Biochemist: A phenylalanine on a helix of our target, the Cullin neddylation domain-containing protein from Anisakis simplex, meets both chains of the starting antibody Fv.

The target sequence is: MQNGKEQNRGRINLIGRLQLSTEPSHQAEHDDIIALRVFRIQEAIVKVMKVRKKCQSAQLQTELIELLKHMFQPSRKLIKEQIEWLIENRFIARDPSDFNTFLYVS

The starting Fv is: VH: QVQLQESGPGLVKPSETLSLTCAVSGYSISRFVLLGWIRQPPGKGLEWIGSILNGKYTFYNPSLKSRVTISVDTSKNQFSLKLSSVTAADTAVYYCAGPRDILESFDNWGQGTLVTVSS VL: QSVLTQPPSVSAAPGQKVTISCSGSSSNIGSDDVSWYQQLPGTAPKRLIYDNDKRSSGIPDRFSGSKSGTSATLGITGLQTGDEADYYCGTRDEGANTVFGGGTKLEIK

A model of the two together, with the target as the first chain:
């Protein structure tokens, strides 16, 4: 029983918890879910980029969705935010010759 | 070469807040995706306290979560731990640690600092 | 109780081989990679193995790691008196929390 239940654990009550806003413990749980999603998205980006060294944006998005779908449905906005953070902090870079391509740094 | 060094008071009174700082030298702290605190009570095993991702997103041991705050100050190349409402059970050696990226486990550790909680 | 289970101690003579087990669950070892740490007396932990079976830089090949299912194993061959230490396994769970084993004391006799 993994572990198709990893996907369940990643999805369990996420939408329901976002609908609850009446208590501080529900806000803290919401923040924890966001943090975990960010962690898993950054982890996935680094995994793909370490292996590929060079990857087009569309291909990266497709691979991230496949890697993450067993835990949660990744938001395109959140993926973009993490890519931008990794570029800003020089873990990945845009290919100077093709702005739609990312390069692994370091 | 990268060095992490814990600092802070070695003695804290019960009910007060334990406050530690980890200074990073030889490397910019912004090059650590994940930074963490681990503690070890005397004669006991390692206990992860929490970690901070991207200087922003925190992950805390559920048993400590209500009392823990971890933060980063990039201008000082430091990150910190605050643990509130301490008791004798919080007496431990406290380590800061950081992997070079999110995929690696903790490969850089400070020397550790003993904090004793006592009246 | 530690989340990951290790034997409290193991012992062997110099030159021999030991293995140290680490037992977890599908939500930790079964879903994420295992690392092993050596803690010599009075010192901070030092990472020996990461990603289940990869040695950290400078770690001799007599240290090895493996993972099967929800269990991991540290192997040490050609034991030396300097290997006398506490050994911890560690991993991350599905919530990105770091979890450790309770530690195994290796005695060299």
């Amino acid at each position: 029983m993994q572990n198709g239940k990893e996907q369940n654990r990643g999805r369990i009550n996420l939408i329901g918890r976002l609908q609850l806003s009446t208590e501080p413990s529900h806000q803290a749980e919401h923040d924890d879910i966001i943090a975990l999603r960010v962690f898993r998205i950054q982890e996935a980006i680094v995994k793909v980029m370490k292996v590929r060294k060079k990857c087009q944006s569309a291909q990266l998005q497709t691979e991230l969705i496949e890697l993450l779908k067993h835990m949660f449905q990744p938001s395109r906005k959140l993926i973009k935010e993490q890519i931008e953070w990794l570029i800003e902090n020089r873990f990945i870079a845009r290919d100077p010759s093709d702005f739609n391509t990312f390069l692994y740094v370091s | 070469q990268v060095q992490l060094q814990e600092s802070g008071p070695g003695l804290v009174k019960p009910s007060e807040t334990l406050s530690l700082t980890c200074a990073v030298s030889g490397y910019s702290i912004s090059r650590f995706v994940l930074l963490g605190w681990i503690r070890q009570p005397p004669g006991k095993g390692l206990e992860w306290i929490g970690s901070i991702l991207n200087g922003k997103y925190t992950f805390y041991n559920p048993s400590l979560k209500s009392r823990v705050t971890i933060s980063v100050d990039t201008s000082k190349n430091q990150f910190s731990l605050k643990l509130s409402s301490v008791t004798a059970a919080d007496t431990a050696v406290y380590y800061c640690a950081g992997p070079r990226d999110i995929l690696e486990s903790f490969d850089n550790w400070g020397q550790g600092t003993l904090v004793t909680v006592s009246s | 109780q530690s989340v990951l289970t290790q034997p409290p101690s193991v012992s062997a003579a110099p030159g021999q081989k030991v293995t140290i087990s680490c037992s977890g669950s599908s939500s930790n070892i079964g879903s994420d990679d295992v690392s092993w740490y050596q803690q010599l007396p009075g010192t901070a932990p030092k990472r020996l193995i990461y990603d289940n079976d990869k040695r950290s830089s400078g770690i001799p090949d007599r240290f090895s790691g493996s993972k099967s299912g929800t269990s991991a194993t540290l192997g040490i061959t050609g034991l030396q008196t300097g290997d006398e230490a506490d050994y911890y396994c560690g991993t991350r769970d599905e919530g990105a929390n770091t979890v450790f084993g309770g530690g195994t004391k290796l005695e060299i006799k």

What surrounds that ring?

Structural biologist: Numbered sequentially along each chain, it is target F39. Its helix also carries A35, L36, V38 and V46, polar Q42, and charged R40, E43, K47 and K50. Target W85, N89 and F91 form a neighbouring patch. Every structure and change in binding here is a prediction, not a measurement.

Biochemist: What happens with heavy-chain S30G, R31Q, F59L and L103F together?

Structural biologist: That design scores far below the start. Heavy-chain R31 gives up its hydrogen bond to the target N89 backbone, and leucine at 59 loses the ring's packing against target A35, L36 and F39. The new phenylalanine at 103 leaves target K47 and K50 for F39 and Q42, and the antibody shifts. No single swap can be blamed.

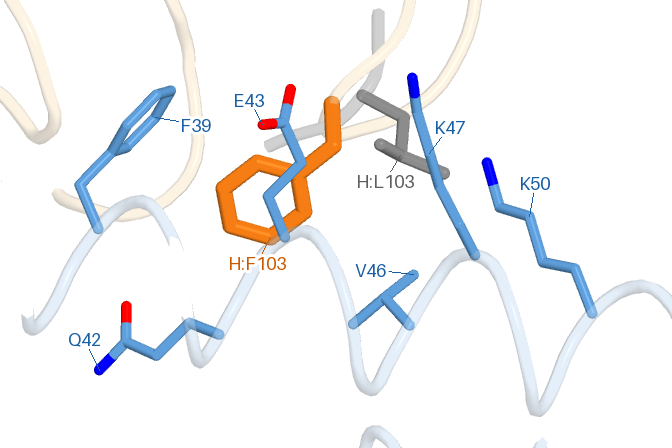
Heavy-chain L103F, old side chain gray and new orange, with target F39, Q42, E43, V46, K47 and K50 in blue. Dashes in these pictures mark polar contacts in a single prediction; the discussion ignores those that don't recur across predictions.

Biochemist: And heavy-chain F59W with light-chain R92W, D93E and E94W?

Structural biologist: The modelled interaction gets much weaker. In the parent sequence, meaning the best so far, light-chain R92 lies against target F39 and pairs with E43, while the backbones of light-chain 93 and 94 hydrogen-bond to target R40. The tryptophans may crowd this area, but the antibody cannot be placed reliably, so the new contacts are unknown.

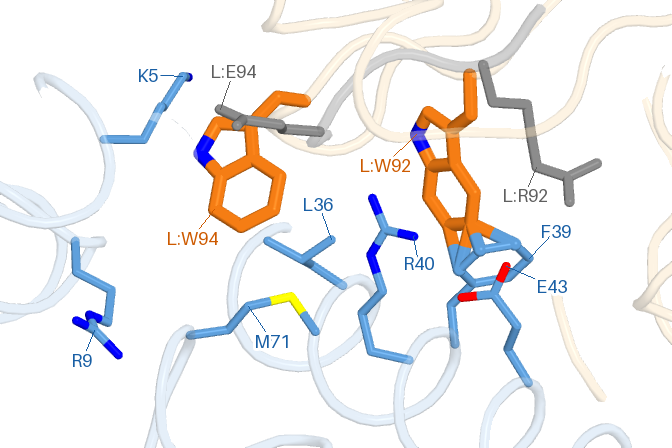
Light-chain E94W and R92W, with target residues including L36, F39, R40 and E43.

Biochemist: What about heavy-chain R31P alone, in CDR-H1?

Structural biologist: It is predicted to be harmful. The hydrogen bond to the target N89 backbone disappears, and proline only grazes that patch. Proline has no hydrogen-bond donor and restricts the loop, either of which could matter.

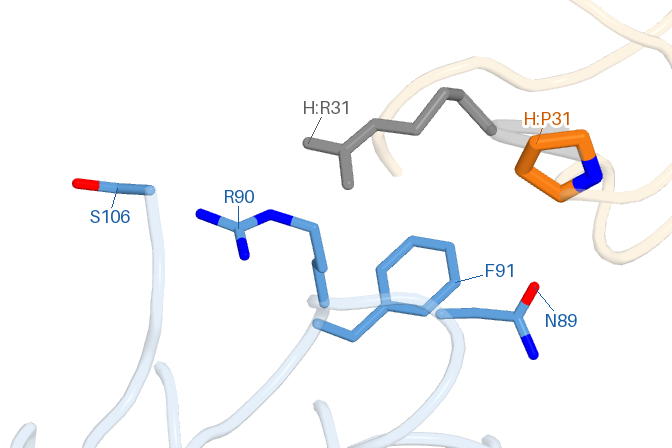
Heavy-chain R31P beside target N89, R90 and F91.

Biochemist: How does light-chain D32R, a charge reversal in CDR-L1, fare?

Structural biologist: It scores above the parent sequence and is carried forward. The aspartate forms a salt bridge with target R40 but sits near the like-charged E43. Arginine reverses this, pairing with E43 and sitting near R40. Each has an attraction and a repulsion, so the contacts alone don't explain the gain.

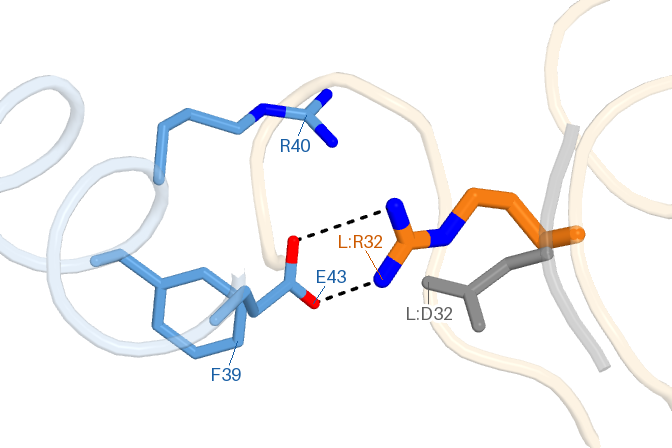
Light-chain D32R with target F39, R40 and E43.

Biochemist: What does heavy-chain V33Y do?

Structural biologist: The modelled interaction gets weaker. Valine rests against target W85 and F91, whereas tyrosine keeps F91 but trades W85 for Q42. Heavy-chain L34 also loses target F39, and heavy-chain D101 its salt bridge with target K50. The ring may be too bulky to fit without disturbing its neighbours.

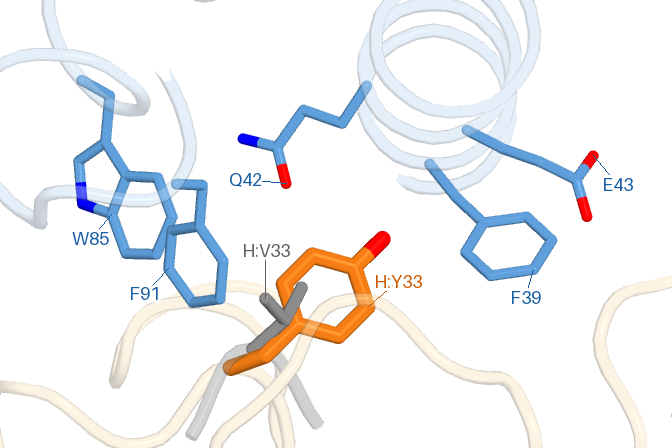
Heavy-chain V33Y with target residues including Q42, W85 and F91.

Biochemist: And heavy-chain F59R, in CDR-H2?

Structural biologist: That scores below the parent sequence. Phenylalanine covers target A35, L36 and F39, while arginine retains only F39. A salt bridge appears between light-chain R92 and target E43, but apparently doesn't compensate. This nonpolar stretch of helix probably suits a flat ring better than a flexible, charged chain.

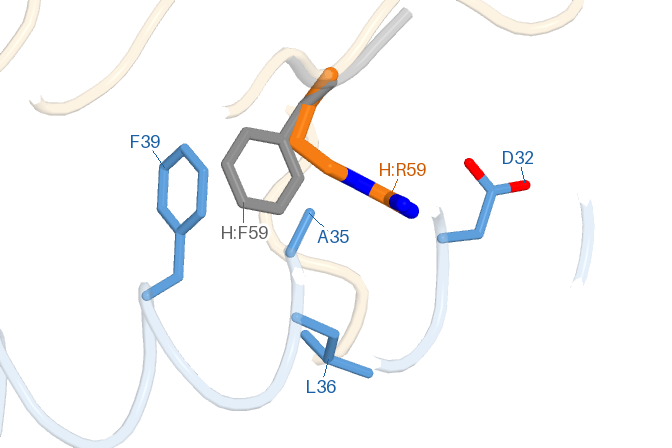
Heavy-chain F59R beside target D32, A35, L36 and F39.

Biochemist: What comes of heavy-chain L103A, in CDR-H3?

Structural biologist: It is predicted to be helpful, and joins the parent sequence. Alanine keeps leucine's contacts with target V46 and K47 and drops the one with E43. Salt bridges form between heavy-chain E104 and target K50, and between light-chain R92 and target E43. A smaller side chain may leave these charged groups room to pair.

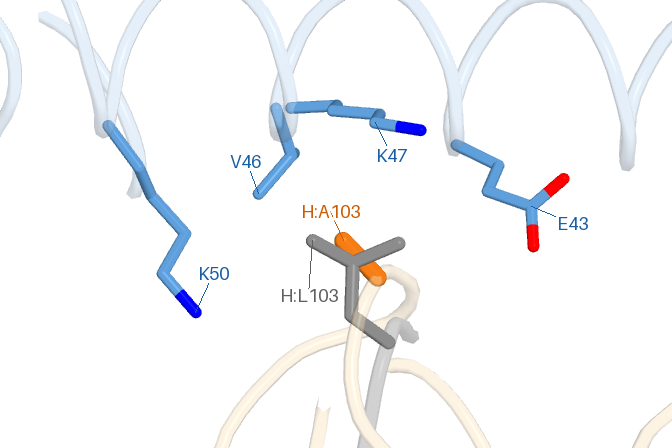
Heavy-chain L103A with target E43, V46, K47 and K50.

Biochemist: Suppose heavy-chain N54Q, D101R and I102V come with light-chain R92Y?

Structural biologist: The design scores below the parent sequence. The salt bridges from heavy-chain 101 to target K50 and from light-chain 92 to target E43 both go. Heavy-chain 54 moves its hydrogen bond from target Q42 to Q82, valine at 102 touches only target Q42, and the antibody sits differently. Lost charge pairing is a plausible cause, though the swaps aren't separated here.

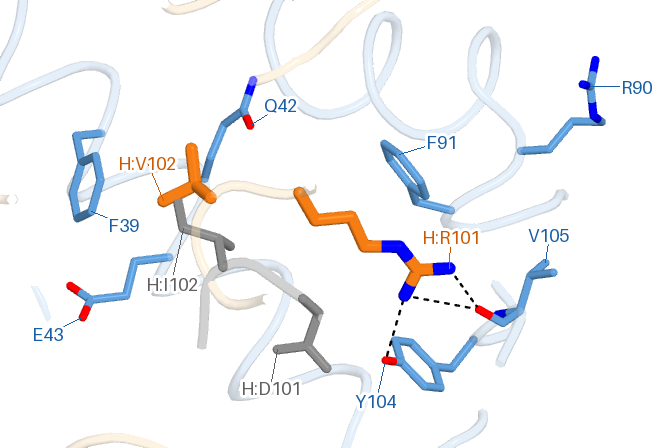
Heavy-chain I102V and D101R, with target residues including F39, Q42, E43 and V105.

Biochemist: How about heavy-chain V33P, P99A and E104R with light-chain G95N?

Structural biologist: The modelled interaction gets stronger, and all four are kept. Proline at 33 lies against target W85 and F91 as valine does, while heavy-chain 99 and light-chain 95 make little or no contact. Position 104 actually exchanges a salt bridge with target K50 for a like-charge approach. However, heavy-chain R31 gains a hydrogen bond to the target R90 backbone, heavy-chain N54 one to target Q82, and the light-chain D93 backbone one to target R40. Altered loop shapes might be responsible, but no swap can take the credit alone.

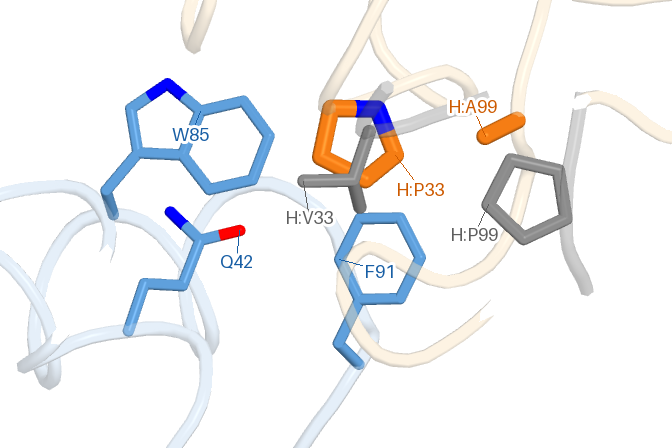
Heavy-chain V33P and P99A with target Q42, W85 and F91.

Biochemist: What is the effect of heavy-chain I102T?

Structural biologist: It is predicted to be harmful. Isoleucine spans target F39, Q42, E43 and V46. Threonine keeps only V46 of these and picks up F91, and heavy-chain D101 loses its salt bridge with target K50. A hydroxyl seems poorly suited to a spot otherwise filled by hydrocarbon.

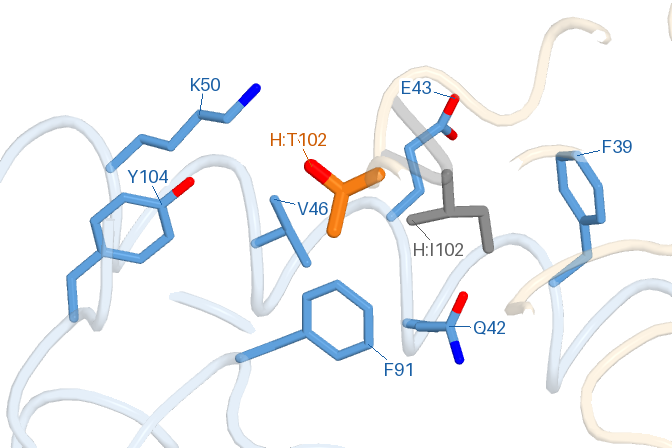
Heavy-chain I102T with target residues including F39, Q42, E43, V46 and F91.

Biochemist: And heavy-chain P33I, L53V, Y57N and F59Y together?

Structural biologist: They score far below the parent sequence. There, heavy-chain L53, Y57 and F59 jointly cover target A35, L36, V38 and F39, and heavy-chain P33 meets target W85 and F91. The variant yields no trustworthy arrangement of the complex, so disruption of that nonpolar cover is only an inference.

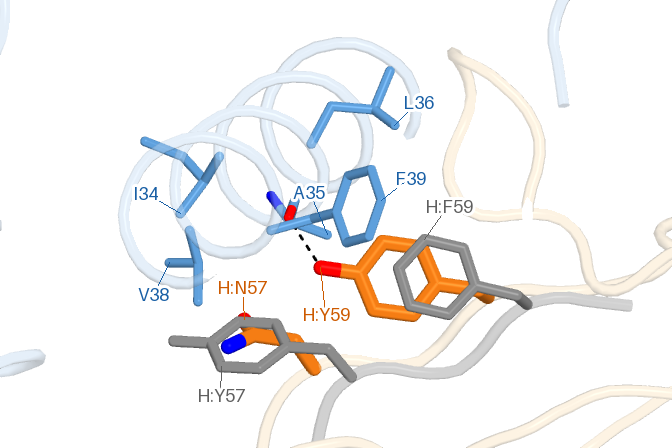
Heavy-chain F59Y and Y57N with target I34, A35, L36, V38 and F39.

Biochemist: Where does heavy-chain L34S land?

Structural biologist: The modelled interaction gets weaker. Leucine presses against target F39, while serine makes no lasting contact. The antibody moves, heavy-chain I102 also leaves that ring, and heavy-chain R104 comes to lie against it. Leucine's bulk probably helps seat the surrounding loops.

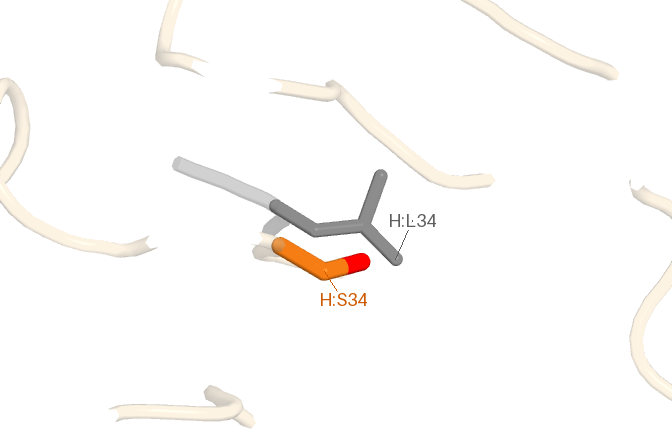
Heavy-chain L34S, with the old binder laid onto the new pose and no target residue near enough to draw.

Biochemist: What about heavy-chain I102V on its own?

Structural biologist: It is predicted to be harmless, but brings no gain, so isoleucine stays. Valine still reaches target F39, Q42 and V46, losing only E43. Since valine and threonine are similar in size, polarity is the likelier problem with threonine. It also suggests that valine alone doesn't account for the earlier combined design that includes it.

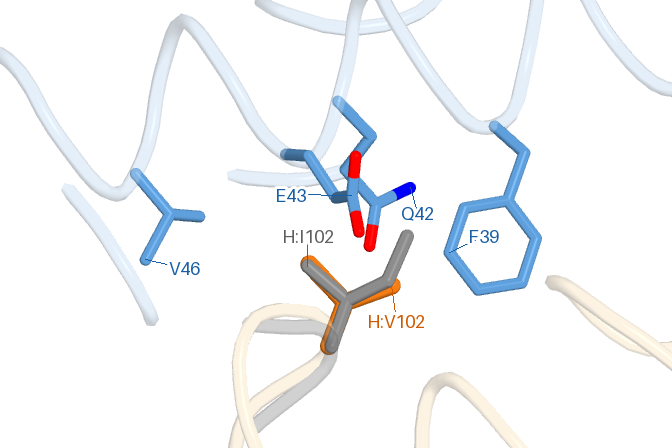
Heavy-chain I102V beside target F39, Q42, E43 and V46.

Biochemist: How do heavy-chain S30I, R31F, N54S and F59Q do as a set?

Structural biologist: They are predicted to be very harmful. Phenylalanine at 31 rests on target E88 and N89 but cannot make arginine's hydrogen bonds to the backbone. Serine at 54 keeps target Q42 and W85 but loses Q82, and glutamine at 59 merely brushes target A35. The antibody shifts, taking heavy-chain L34 and I102 off target F39. This agrees with the single swaps at 31 and 59, without showing each one's share.

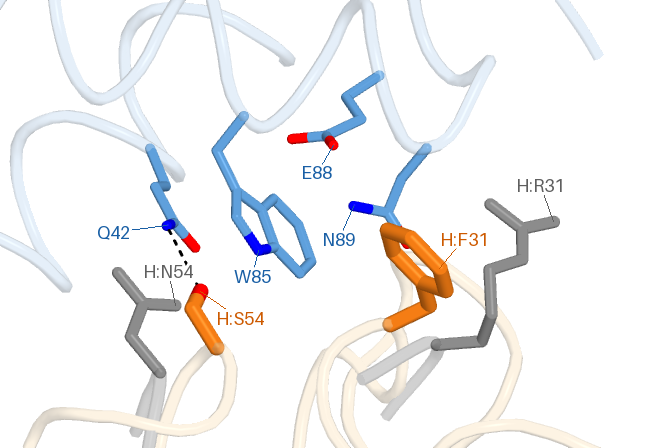
Heavy-chain R31F and N54S, with the old binder laid onto the new pose, beside target Q42, W85, E88 and N89.

Biochemist: And light-chain A96L, in CDR-L3?

Structural biologist: It scores about level with the parent sequence and isn't kept. Alanine touches target F39, and leucine adds L36 and R40, but the light-chain D93 backbone loses its hydrogen bond to target R40. The two effects may cancel.

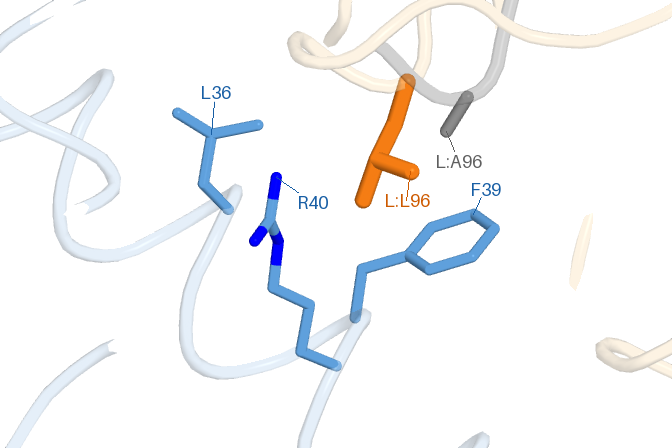
Light-chain A96L with target L36, F39 and R40.

Biochemist: What does light-chain N95R change?

Structural biologist: The modelled interaction stays about the same, so asparagine remains. It only skims target L36 and R40, and arginine only L36. The light-chain D93 hydrogen bond goes again, which suggests that neither that bond nor this side chain contributes much.

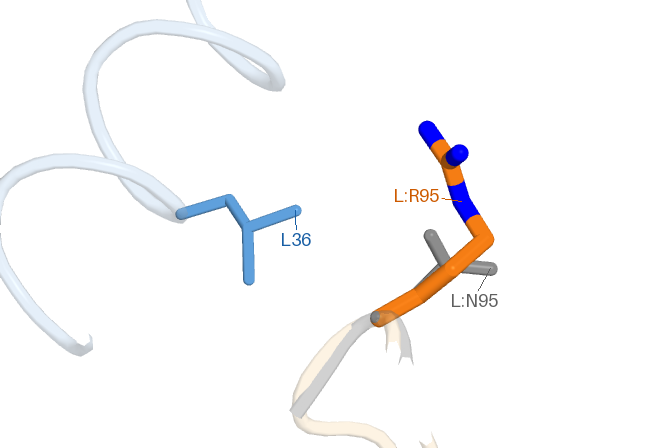
Light-chain N95R beside target L36.

Biochemist: Which design comes out best overall?

Structural biologist: The one with heavy-chain V33P, P99A, L103A and E104R, plus light-chain D32R and G95N. It scores far above the start, and its interface is predicted with confidence.

Its sequence is: VH: QVQLQESGPGLVKPSETLSLTCAVSGYSISRFPLLGWIRQPPGKGLEWIGSILNGKYTFYNPSLKSRVTISVDTSKNQFSLKLSSVTAADTAVYYCAGARDIARSFDNWGQGTLVTVSS VL: QSVLTQPPSVSAAPGQKVTISCSGSSSNIGSRDVSWYQQLPGTAPKRLIYDNDKRSSGIPDRFSGSKSGTSATLGITGLQTGDEADYYCGTRDENANTVFGGGTKLEIK

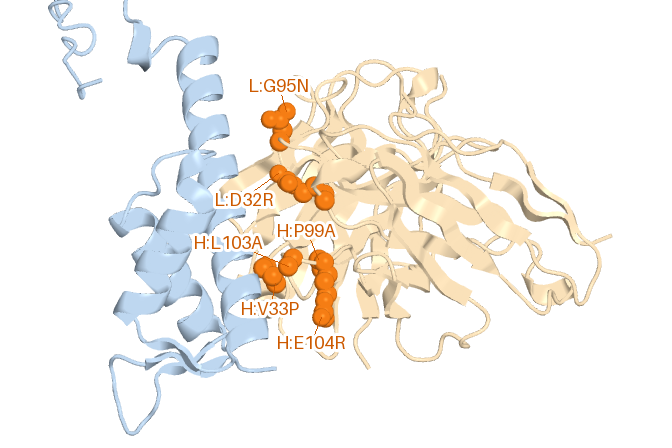
The whole final complex, target pale blue and binder pale orange, with side chains that differ from the start as orange spheres.

Biochemist: So what does this target want from a binder?

Structural biologist: The predictions favor nonpolar cover around target F39: leucine at heavy-chain 34, phenylalanine at 59, and isoleucine or valine at 102. Heavy-chain L53 and Y57 and light-chain R92 add to that cover, though none is varied alone.

At the neighbouring patch, they favor arginine at heavy-chain 31 to hydrogen-bond to the target backbone, and a compact residue at heavy-chain 33 against target W85 and F91. The best design also keeps heavy-chain N54 bonded to target Q42 and Q82, and heavy-chain D101 paired with target K50. Along the charged part of the helix, they favor a small residue at heavy-chain 103 and arginine at light-chain 32, although the latter's salt bridge with target E43 is absent from the final model. Light-chain 95 and 96 tolerate the larger residues tried.

The predictions argue against polar or charged swaps at heavy-chain 34, 59 and 102, proline at heavy-chain 31, a bulky ring at heavy-chain 33, and replacing several of the residues around target F39 at once.